# Antibody variants against a bacterial cupin

The starting design was an antibody Fv modelled against a bacterial Cupin type-2 domain-containing protein. Every structure here was computed, and every verdict on binding came from a predicted interface rather than a measurement.

Target sequence: MIAASIFDLPELIPDREILEILAQSQAIRLERIISTGQTTPRGQWYDQSEFEWVILLQGFAEISYEDGSQVNLQAGDYLLILPHQKHRVEFTSNNPPCIWLAIHYR

Starting design: VH: QVQLVQSGAEVKKPGSSVKVSCKASGGTFSNFKVSWVRQAPGQGLEYLGWIMAFFDATKYNEKFKGRVTITADKSTSTAYMELSSLRSEDTAVYYCARGWSDNPRYVDGIAYWGQGTMVTVSS VL: DVVMTQSPLSLPVTLGQPASISCRSSQSYVFSKGNIRLYWFQQRPGQSPRRLIYKASNRDSGVPDRFSGSGSGTDFTLKISRVEAEDVGVYYCMQYLYALYTFGQGTKLEIK

The predicted pose of the binder on its target:
Amino acid sequence: MIAASIFDLPELIPDREILEILAQSQAIRLERIISTGQTTPRGQWYDQSEFEWVILLQGFAEISYEDGSQVNLQAGDYLLILPHQKHRVEFTSNNPPCIWLAIHYR
Amino acid sequence: QVQLVQSGAEVKKPGSSVKVSCKASGGTFSNFKVSWVRQAPGQGLEYLGWIMAFFDATKYNEKFKGRVTITADKSTSTAYMELSSLRSEDTAVYYCARGWSDNPRYVDGIAYWGQGTMVTVSS
Amino acid sequence: DVVMTQSPLSLPVTLGQPASISCRSSQSYVFSKGNIRLYWFQQRPGQSPRRLIYKASNRDSGVPDRFSGSGSGTDFTLKISRVEAEDVGVYYCMQYLYALYTFGQGTKLEIK
């Protein structure tokens, strides 16, 4: 297999996040996420059972937690989201788009 | 030294547009959220939106429904606010403002304000 | 939409007496201490606004210690322990939520 770039974007980017599995086993799921201004709908929270280690590789984003804390991310910044740690995406940049690498594990 | 210097007063007809400039000094311009806020005569402050120029990231108050456009020119450290389809109720002082820090990781509200630009909309 | 409600809207105060201004957010977010995204501004007549308080309770540089902010959850207060003549103006709270800033209506402080 020839190397691929996580920065290569599809020709058409829809109005939804693009979520691509890059690698997967029973223990781990590695995903690329492309965001172009999408946010978590008001009043909603992500609540997941897996660990999520996520890095922002391009763009600017704002993530908040249920306790009102917020982290602002630029390229190279990463988070570990714990199981059942409620969080929401408050902002994602569109130009340039956000490119995320997420690792889900138990 | 942080300084925000805005363009001069404007008189406009209804239905036209206005573009106000805000030249920033002090810190790394492209990393600030530059906000735009207006104040109609005798009224309170009304938030319009922000830009962070490095990311070309913008966020707008939905009240204006696409009438406001905020842009920036990194080479001149200047932010712009354009308001289209002007109405008499758009008569106001328009301020630019920025946060305290040029580190985009910080959540630091508005800290520094420009001098304001009076925009008068009359026939 | 986020609505910030200030009370009172008009506040006549005798010189040297305390003043208190409240601000309530319409949103149900309950910020824990240290995470509060609530700010206070003073606008003197004919001037641009000036930040007084950031993150609910921290005074900005150069702000006299007679100004203090407090509150949590959705309810916040700005206090002036002894009003001076230079304190005349309009006071605004502001919150950052959903990646937007929202101002309260303002409270006009006057010396009676």
């Amino acid at each position: 297999m020839i190397a691929a770039s996580i920065f290569d974007l599809p020709e058409l980017i829809p109005d939804r996040e693009i979520l691509e599995i890059l690698a997967q086993s029973q223990a781990i799921r590695l995903e690329r996420i492309i965001s172009t201004g999408q946010t978590t709908p008001r009043g909603q929270w992500y609540d997941q059972s897996e660990f999520e280690w996520v890095i922002l590789l391009q763009g600017f984003a704002e993530i908040s937690y249920e306790d009102g804390s917020q982290v602002n991310l630029q390229a190279g910044d990463y988070l570990l989201i714990l199981p059942h740690q409620k969080h929401r995406v408050e902002f994602t940049s569109n130009n340039p788009p956000c490119i995320w690498l997420a690792i889900h594990y138990r | 030294q942080v300084q925000l210097v805005q363009s001069g007063a404007e008189v406009k007809k209804p239905g036209s547009s206005v573009k106000v400039s805000c030249k920033a000094s002090g810190g790394t311009f492209s990393n600030f959220k530059v906000s735009w806020v207006r104040q109609a005569p005798g009224q309170g402050l009304e938030y319009l939106g922000w830009i962070m120029a490095f990311f070309d990231a913008t966020k707008y108050n939905e009240k204006f429904k696409g009438r406001v456009t905020i842009t920036a020119d990194k080479s001149t450290s200047t932010a712009y606010m354009e308001l289209s389809s002007l109405r008499s109720e758009d008569t106001a002082v328009y301020y630019c403002a920025r946060g305290w820090s040029d580190n985009p990781r910080y959540v630091d509200g508005i800290a520094y304000w420009g001098q304001g630009t009076m925009v008068t909309v009359s026939s | 939409d986020v609505v910030m409600t200030q009370s009172p809207l008009s506040l006549p105060v005798t010189l040297g007496q305390p003043a208190s201004i409240s601000c309530r957010s319409s949103q149900s977010y309950v910020f824990s201490k240290g995470n509060i995204r609530l700010y206070w501004f003073q606008q003197r007549p004919g001037q641009s606004p000036r930040r007084l308080i950031y993150k609910a309770s921290n005074r900005d540089s150069g702000v006299p210690d007679r100004f203090s902010g407090s509150g949590s959850g959705t309810d916040f207060t700005l206090k002036i322990s002894r009003v001076e003549a230079e304190d005349v103006g309009v006071y605004y709270c502001m919150q950052y939520l959903y990646a937007l800033y929202t101002f309260g209506q303002g409270t006009k402080l006057e010396i009676k």

Numbering is sequential along each chain rather than following an antibody scheme. Antibody residues are marked heavy or light, and all others belong to the target.

The Fv sat across the target's strands and neighbouring loops. CDR-H2 covered a hydrophobic patch around F60 and F91, while CDR-H3 hydrogen-bonded to N72 through its backbone. Salt bridges joined heavy K33 to E62 and heavy R105 to D77. CDR-L1 followed the stretch from D67 to Q70, with light Y29 resting on W45, and light Y98 in CDR-L3 lay against R42 and R88.

1. Heavy K33R had a strongly negative predicted binding outlook. The lysine had paired with E62, but the arginine variant could not be placed reliably on the target. Arginine keeps the positive charge in a larger, flatter group, and without a trustworthy structure the cause of the drop stayed unclear. The start remained the running best.

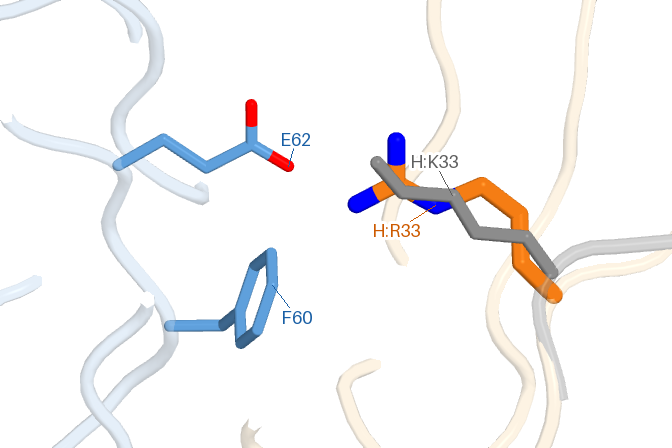
Heavy K33R laid onto the earlier design's pose near F60 and E62, with the old side chain gray, the new one orange and target residues blue. The close-ups each come from a single predicted structure, whose polar contacts are dashed; the text counts only contacts that most of the models share.

2. For heavy F54K + heavy F55M, predicted binding improved relative to the running best. Heavy F54 had lacked a stable partner, whereas the lysine hydrogen-bonded to Q74, whose amide can accept a bond from an amine. Heavy M55 kept the phenylalanine's contacts with G59 and F60 but let go of Q74. This variant could not divide the credit, and both substitutions were carried forward.

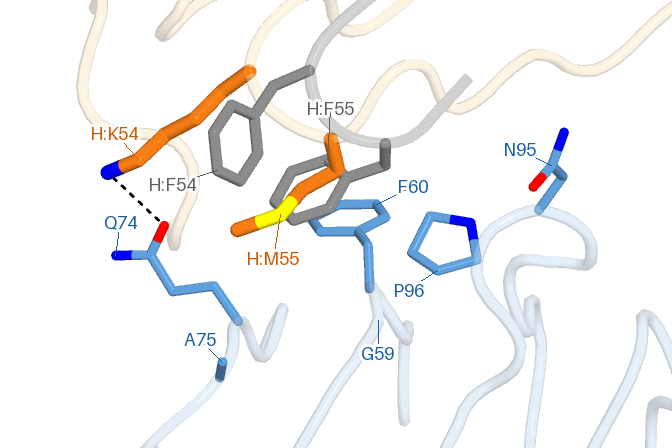
Heavy F54K + heavy F55M with target G59, F60, Q74, A75, N95 and P96.

3. Heavy M55I was modelled as probably a better binder. Isoleucine held on to G59 and F60 and also reached P96. Its branched, less flexible side chain may have fitted this nonpolar surface more snugly than methionine did. It joined the running best.

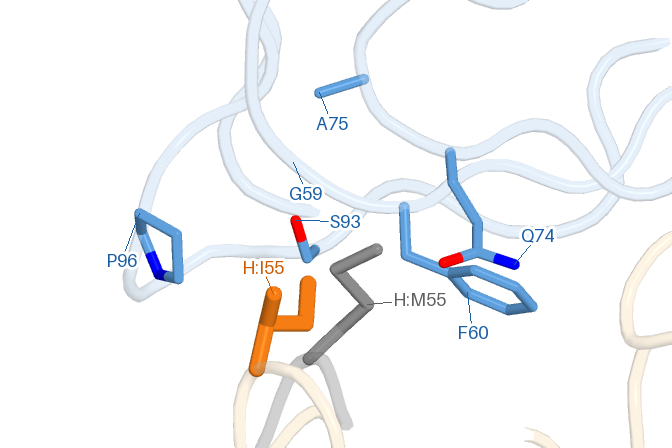
Heavy M55I with target G59, F60, Q74, A75, S93 and P96.

4. The computed outlook for light Y98Q was strongly negative. Tyrosine had lain against R42, while glutamine only grazed R42 and E90. Light Q27 picked up R42, but light S32 and light N35 lost their hydrogen bonds to the D67 backbone. An aromatic ring offers arginine a broad face, which glutamine probably could not replace.

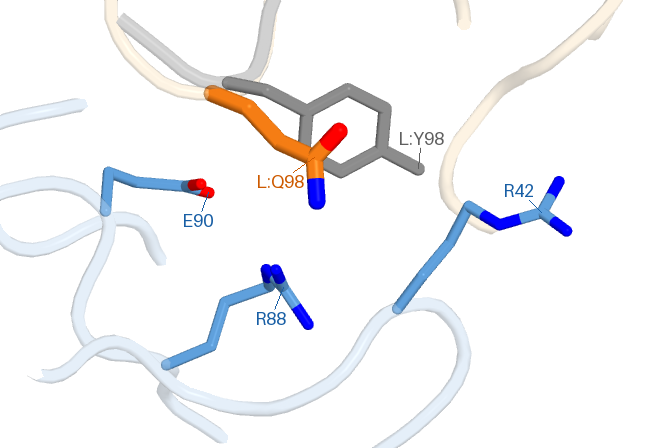
Light Y98Q with target R42, R88 and E90.

5. With heavy K59R + light Y98V, predicted binding deteriorated sharply against the running best. Heavy R59 stayed on F91 and added a hydrogen bond to the E90 backbone. Light V98 bonded to E90 through its own backbone, leaving R42 to light Q27. Meanwhile heavy I55 came away from G59 and P96, and heavy K33 from F60. The new bonds apparently did not repay the lost packing.

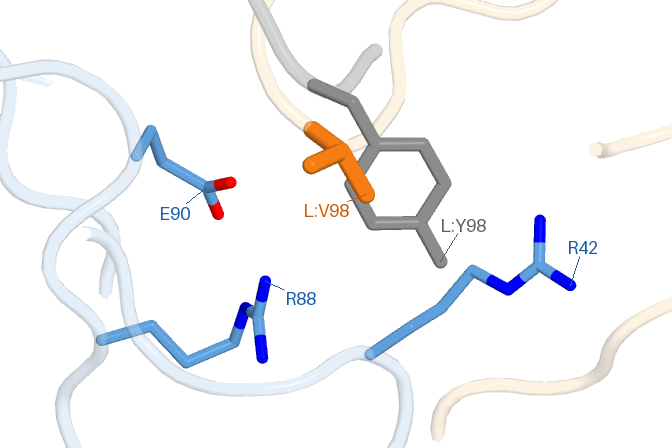
Light Y98V with target R42, R88 and E90.

6. Heavy M52F + light Y29F was predicted to be a far worse binder. Heavy F52 touched F60, as methionine had. Light F29, lacking the tyrosine hydroxyl, slipped off W45, which light F31 took up. Light D1 gained a salt bridge to R42, but heavy I55 lost G59 and P96. This pair alone could not show which substitution was responsible.

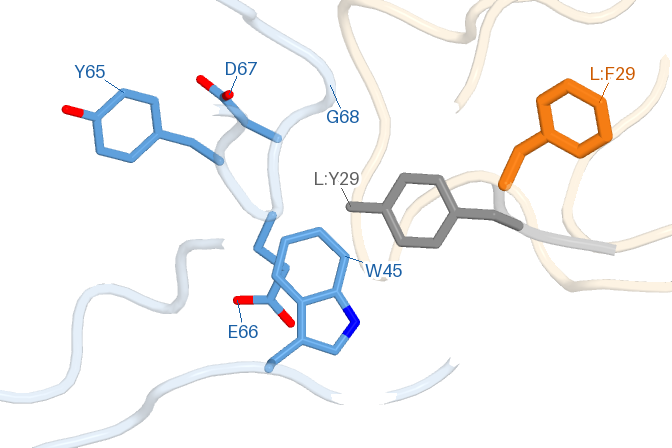
Light Y29F with target W45, Y65, E66, D67 and G68.

7. Heavy K33R + heavy P104A had a roughly neutral predicted outlook. Arginine retained F60 and the E62 salt bridge and added a hydrogen bond to N72. Alanine preserved the backbone bond to N72 but gave up Q74, and other contacts shifted in both directions. Arginine was tolerated here, unlike in variant 1, perhaps because of the alanine or the altered CDR-H2. Neither substitution was kept.

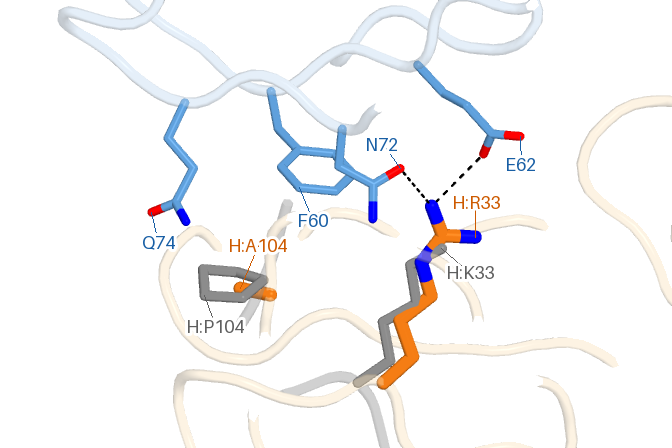
Heavy K33R + heavy P104A with target F60, E62, N72 and Q74.

8. For heavy M52F alone, modelled binding improved on the running best. The ring kept F60 and extended to Q74, against which heavy K54 now also packed. A rigid aromatic side chain plausibly filled this space more fully, and it was carried forward. The result also pointed to light Y29F as the liability in variant 6.

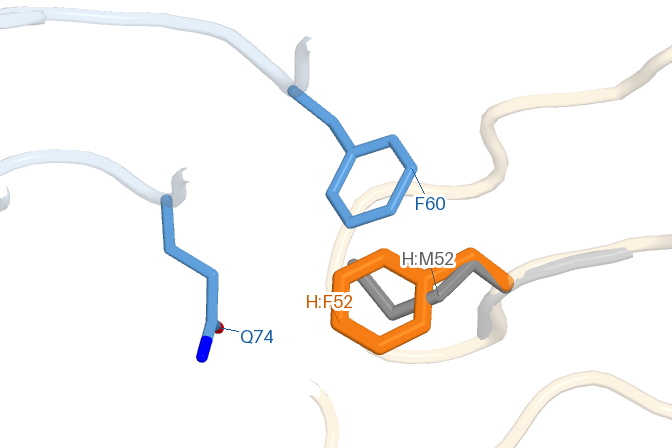
Heavy M52F with target F60 and Q74.

9. Heavy R105V was computed to be a much worse binder. The backbone-to-backbone hydrogen bond with N72 survived, but the salt bridge to D77 disappeared. Short, uncharged valine cannot pair with a carboxylate, so that loss was the likely cause.

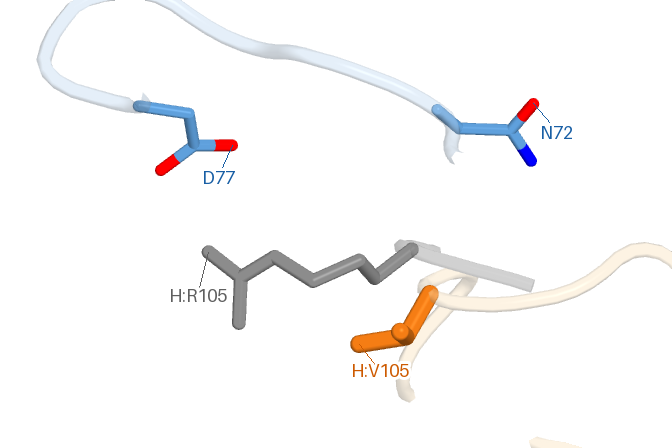
Heavy R105V with target N72 and D77.

10. The predicted outlook for heavy W50Y was strongly negative. Tryptophan had spanned F60 and F91, whereas tyrosine only brushed them, and light A99 lost F91 too. Gains elsewhere at V71, N72 and D77 did not compensate. Covering both phenylalanines seemed to need the larger double ring.

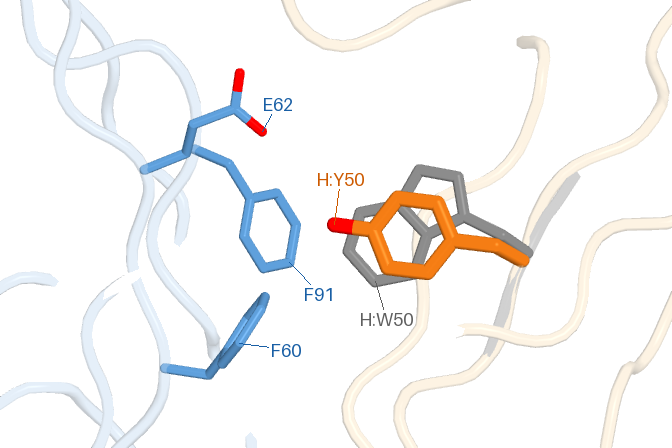
Heavy W50Y with target F60, E62 and F91.

11. With light A99K, expected binding fell far below the running best. Alanine had sat against F91, and the lysine variant yielded no dependable binding arrangement. A long, charged side chain may have been hard to accommodate where a methyl group had met an aromatic ring.

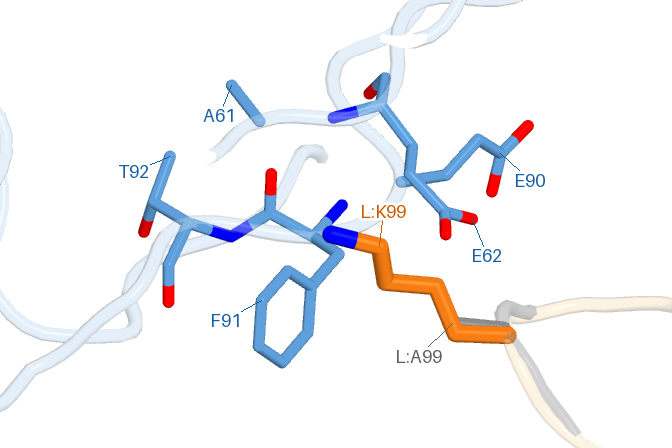
Light A99K laid onto the earlier design's pose, with target A61, E62, E90, F91 and T92.

12. Heavy P104N + light Y29G was modelled as a far poorer binder. Heavy N104 only skimmed N72 and Q74, where proline had made a backbone hydrogen bond to N72. Glycine left nothing to rest on W45, while light F31 lost G68 and light R37 lost its bond to Q70. Either substitution could have contributed, although the loss of light Y29 echoed variant 6.

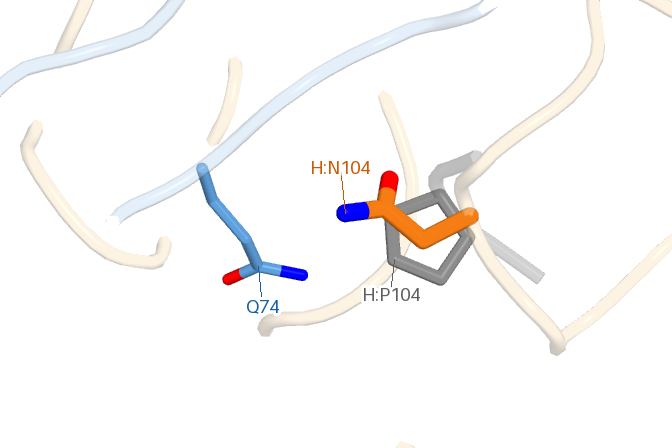
Heavy P104N with target Q74.

13. Heavy I55F + light Y98Q had a strongly negative computed outlook. Isoleucine had covered G59, F60 and P96, and tyrosine had covered R42, but the new complex was too uncertain for its contacts to be read. Light Y98Q had already fared badly alone, so the phenylalanine's share was unknown.

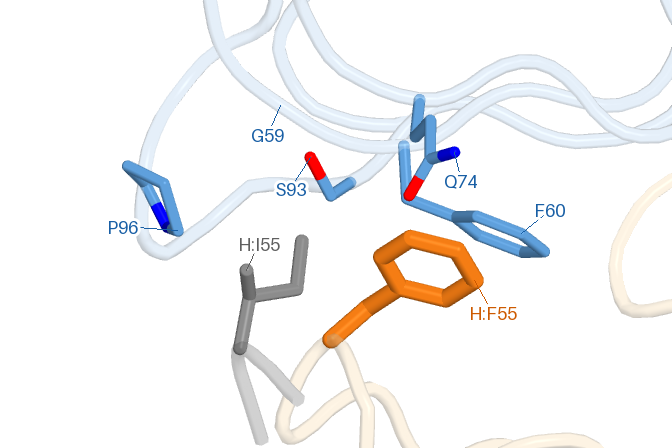
Heavy I55F with target G59, F60, Q74, S93 and P96.

14. For light Y98D, predicted binding deteriorated relative to the running best. Aspartate replaced the ring's packing on R42 with a salt bridge. However, light Y29 left W45, light S32 moved its backbone bond from D67 to E66, and light N35 lost its bond to D67. Matching the charge seemed only a partial substitute for the ring, which may also have helped keep CDR-L1 seated.

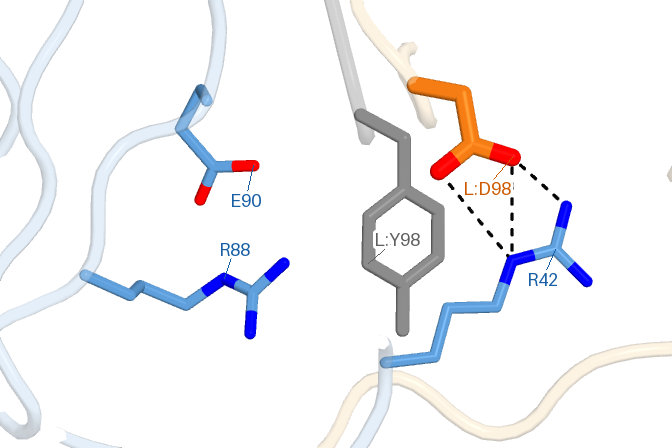
Light Y98D with target R42, R88 and E90.

15. Heavy K54F was expected to be a much worse binder. Lysine had both packed against Q74 and hydrogen-bonded to it, while phenylalanine found no lasting contact. Heavy K33 also lost F60, and light-chain contacts with W45 and D67 fell away. This single change supported the idea that the lysine had contributed in variant 2.

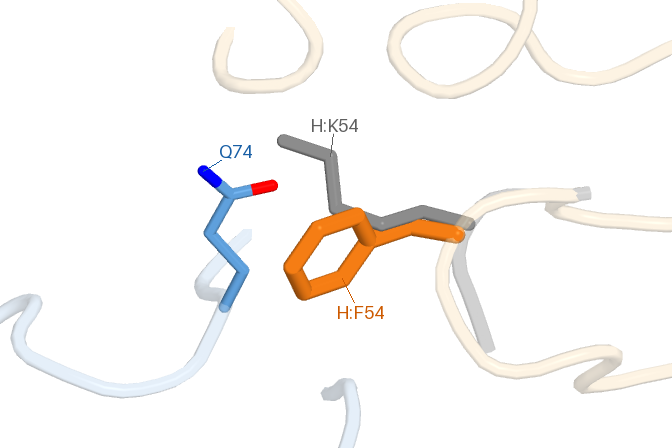
Heavy K54F with target Q74.

16. The modelled outlook for heavy D56G + heavy A57L was strongly negative. Aspartate had made only glancing contact with N95, and glycine had no steady partner. Leucine reached beyond alanine's F91 contact to F60 and S93, but heavy W50 and heavy I55 both lost F60, and heavy I55 lost G59. Leucine may have crowded its neighbours, or glycine may have loosened the loop.

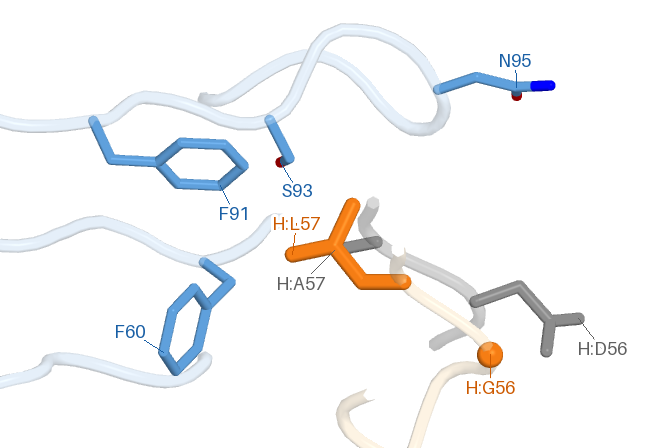
Heavy D56G + heavy A57L with target F60, F91, S93 and N95.

The best design overall was variant 8, carrying heavy M52F + heavy F54K + heavy F55I relative to the start. It was predicted to bind far better than the starting design, and its interface was modelled with confidence.

Final design: VH: QVQLVQSGAEVKKPGSSVKVSCKASGGTFSNFKVSWVRQAPGQGLEYLGWIFAKIDATKYNEKFKGRVTITADKSTSTAYMELSSLRSEDTAVYYCARGWSDNPRYVDGIAYWGQGTMVTVSS VL: DVVMTQSPLSLPVTLGQPASISCRSSQSYVFSKGNIRLYWFQQRPGQSPRRLIYKASNRDSGVPDRFSGSGSGTDFTLKISRVEAEDVGVYYCMQYLYALYTFGQGTKLEIK

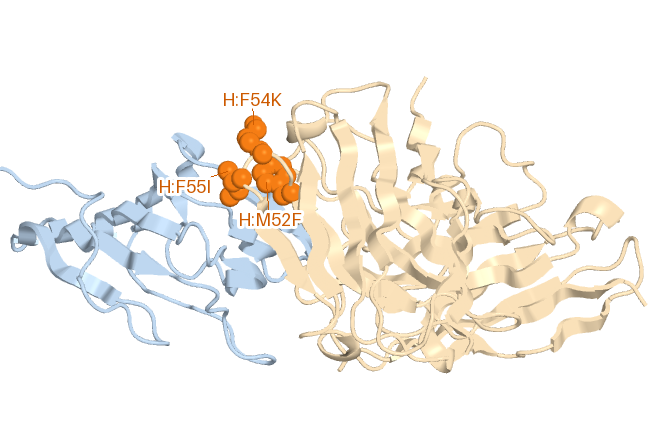
The whole final complex, with the target pale blue, the binder pale orange and side chains that differ from the start as orange spheres.

Against this target, the predictions favored close hydrophobic coverage of F60, F91 and P96: tryptophan at heavy 50, phenylalanine at heavy 52 and isoleucine at heavy 55, with small alanines at heavy 57 and light 99. Around that patch they favored long, positive side chains, with heavy K33 meeting E62, heavy K54 meeting Q74 and heavy R105 meeting D77. In the light chain they preferred tyrosines at light 29 and light 98, facing W45 and R42. Hydrogen bonds from CDR-L1 to the D67 backbone and from CDR-H3 to N72 completed the interface.

The predictions disfavored shrinking heavy W50, replacing either of those tyrosines, making heavy 54 or heavy 105 nonpolar, and putting lysine at light 99. Arginine at heavy 33 was at best tolerated. Extra hydrogen bonds or salt bridges did not improve predicted binding when established contacts were lost elsewhere.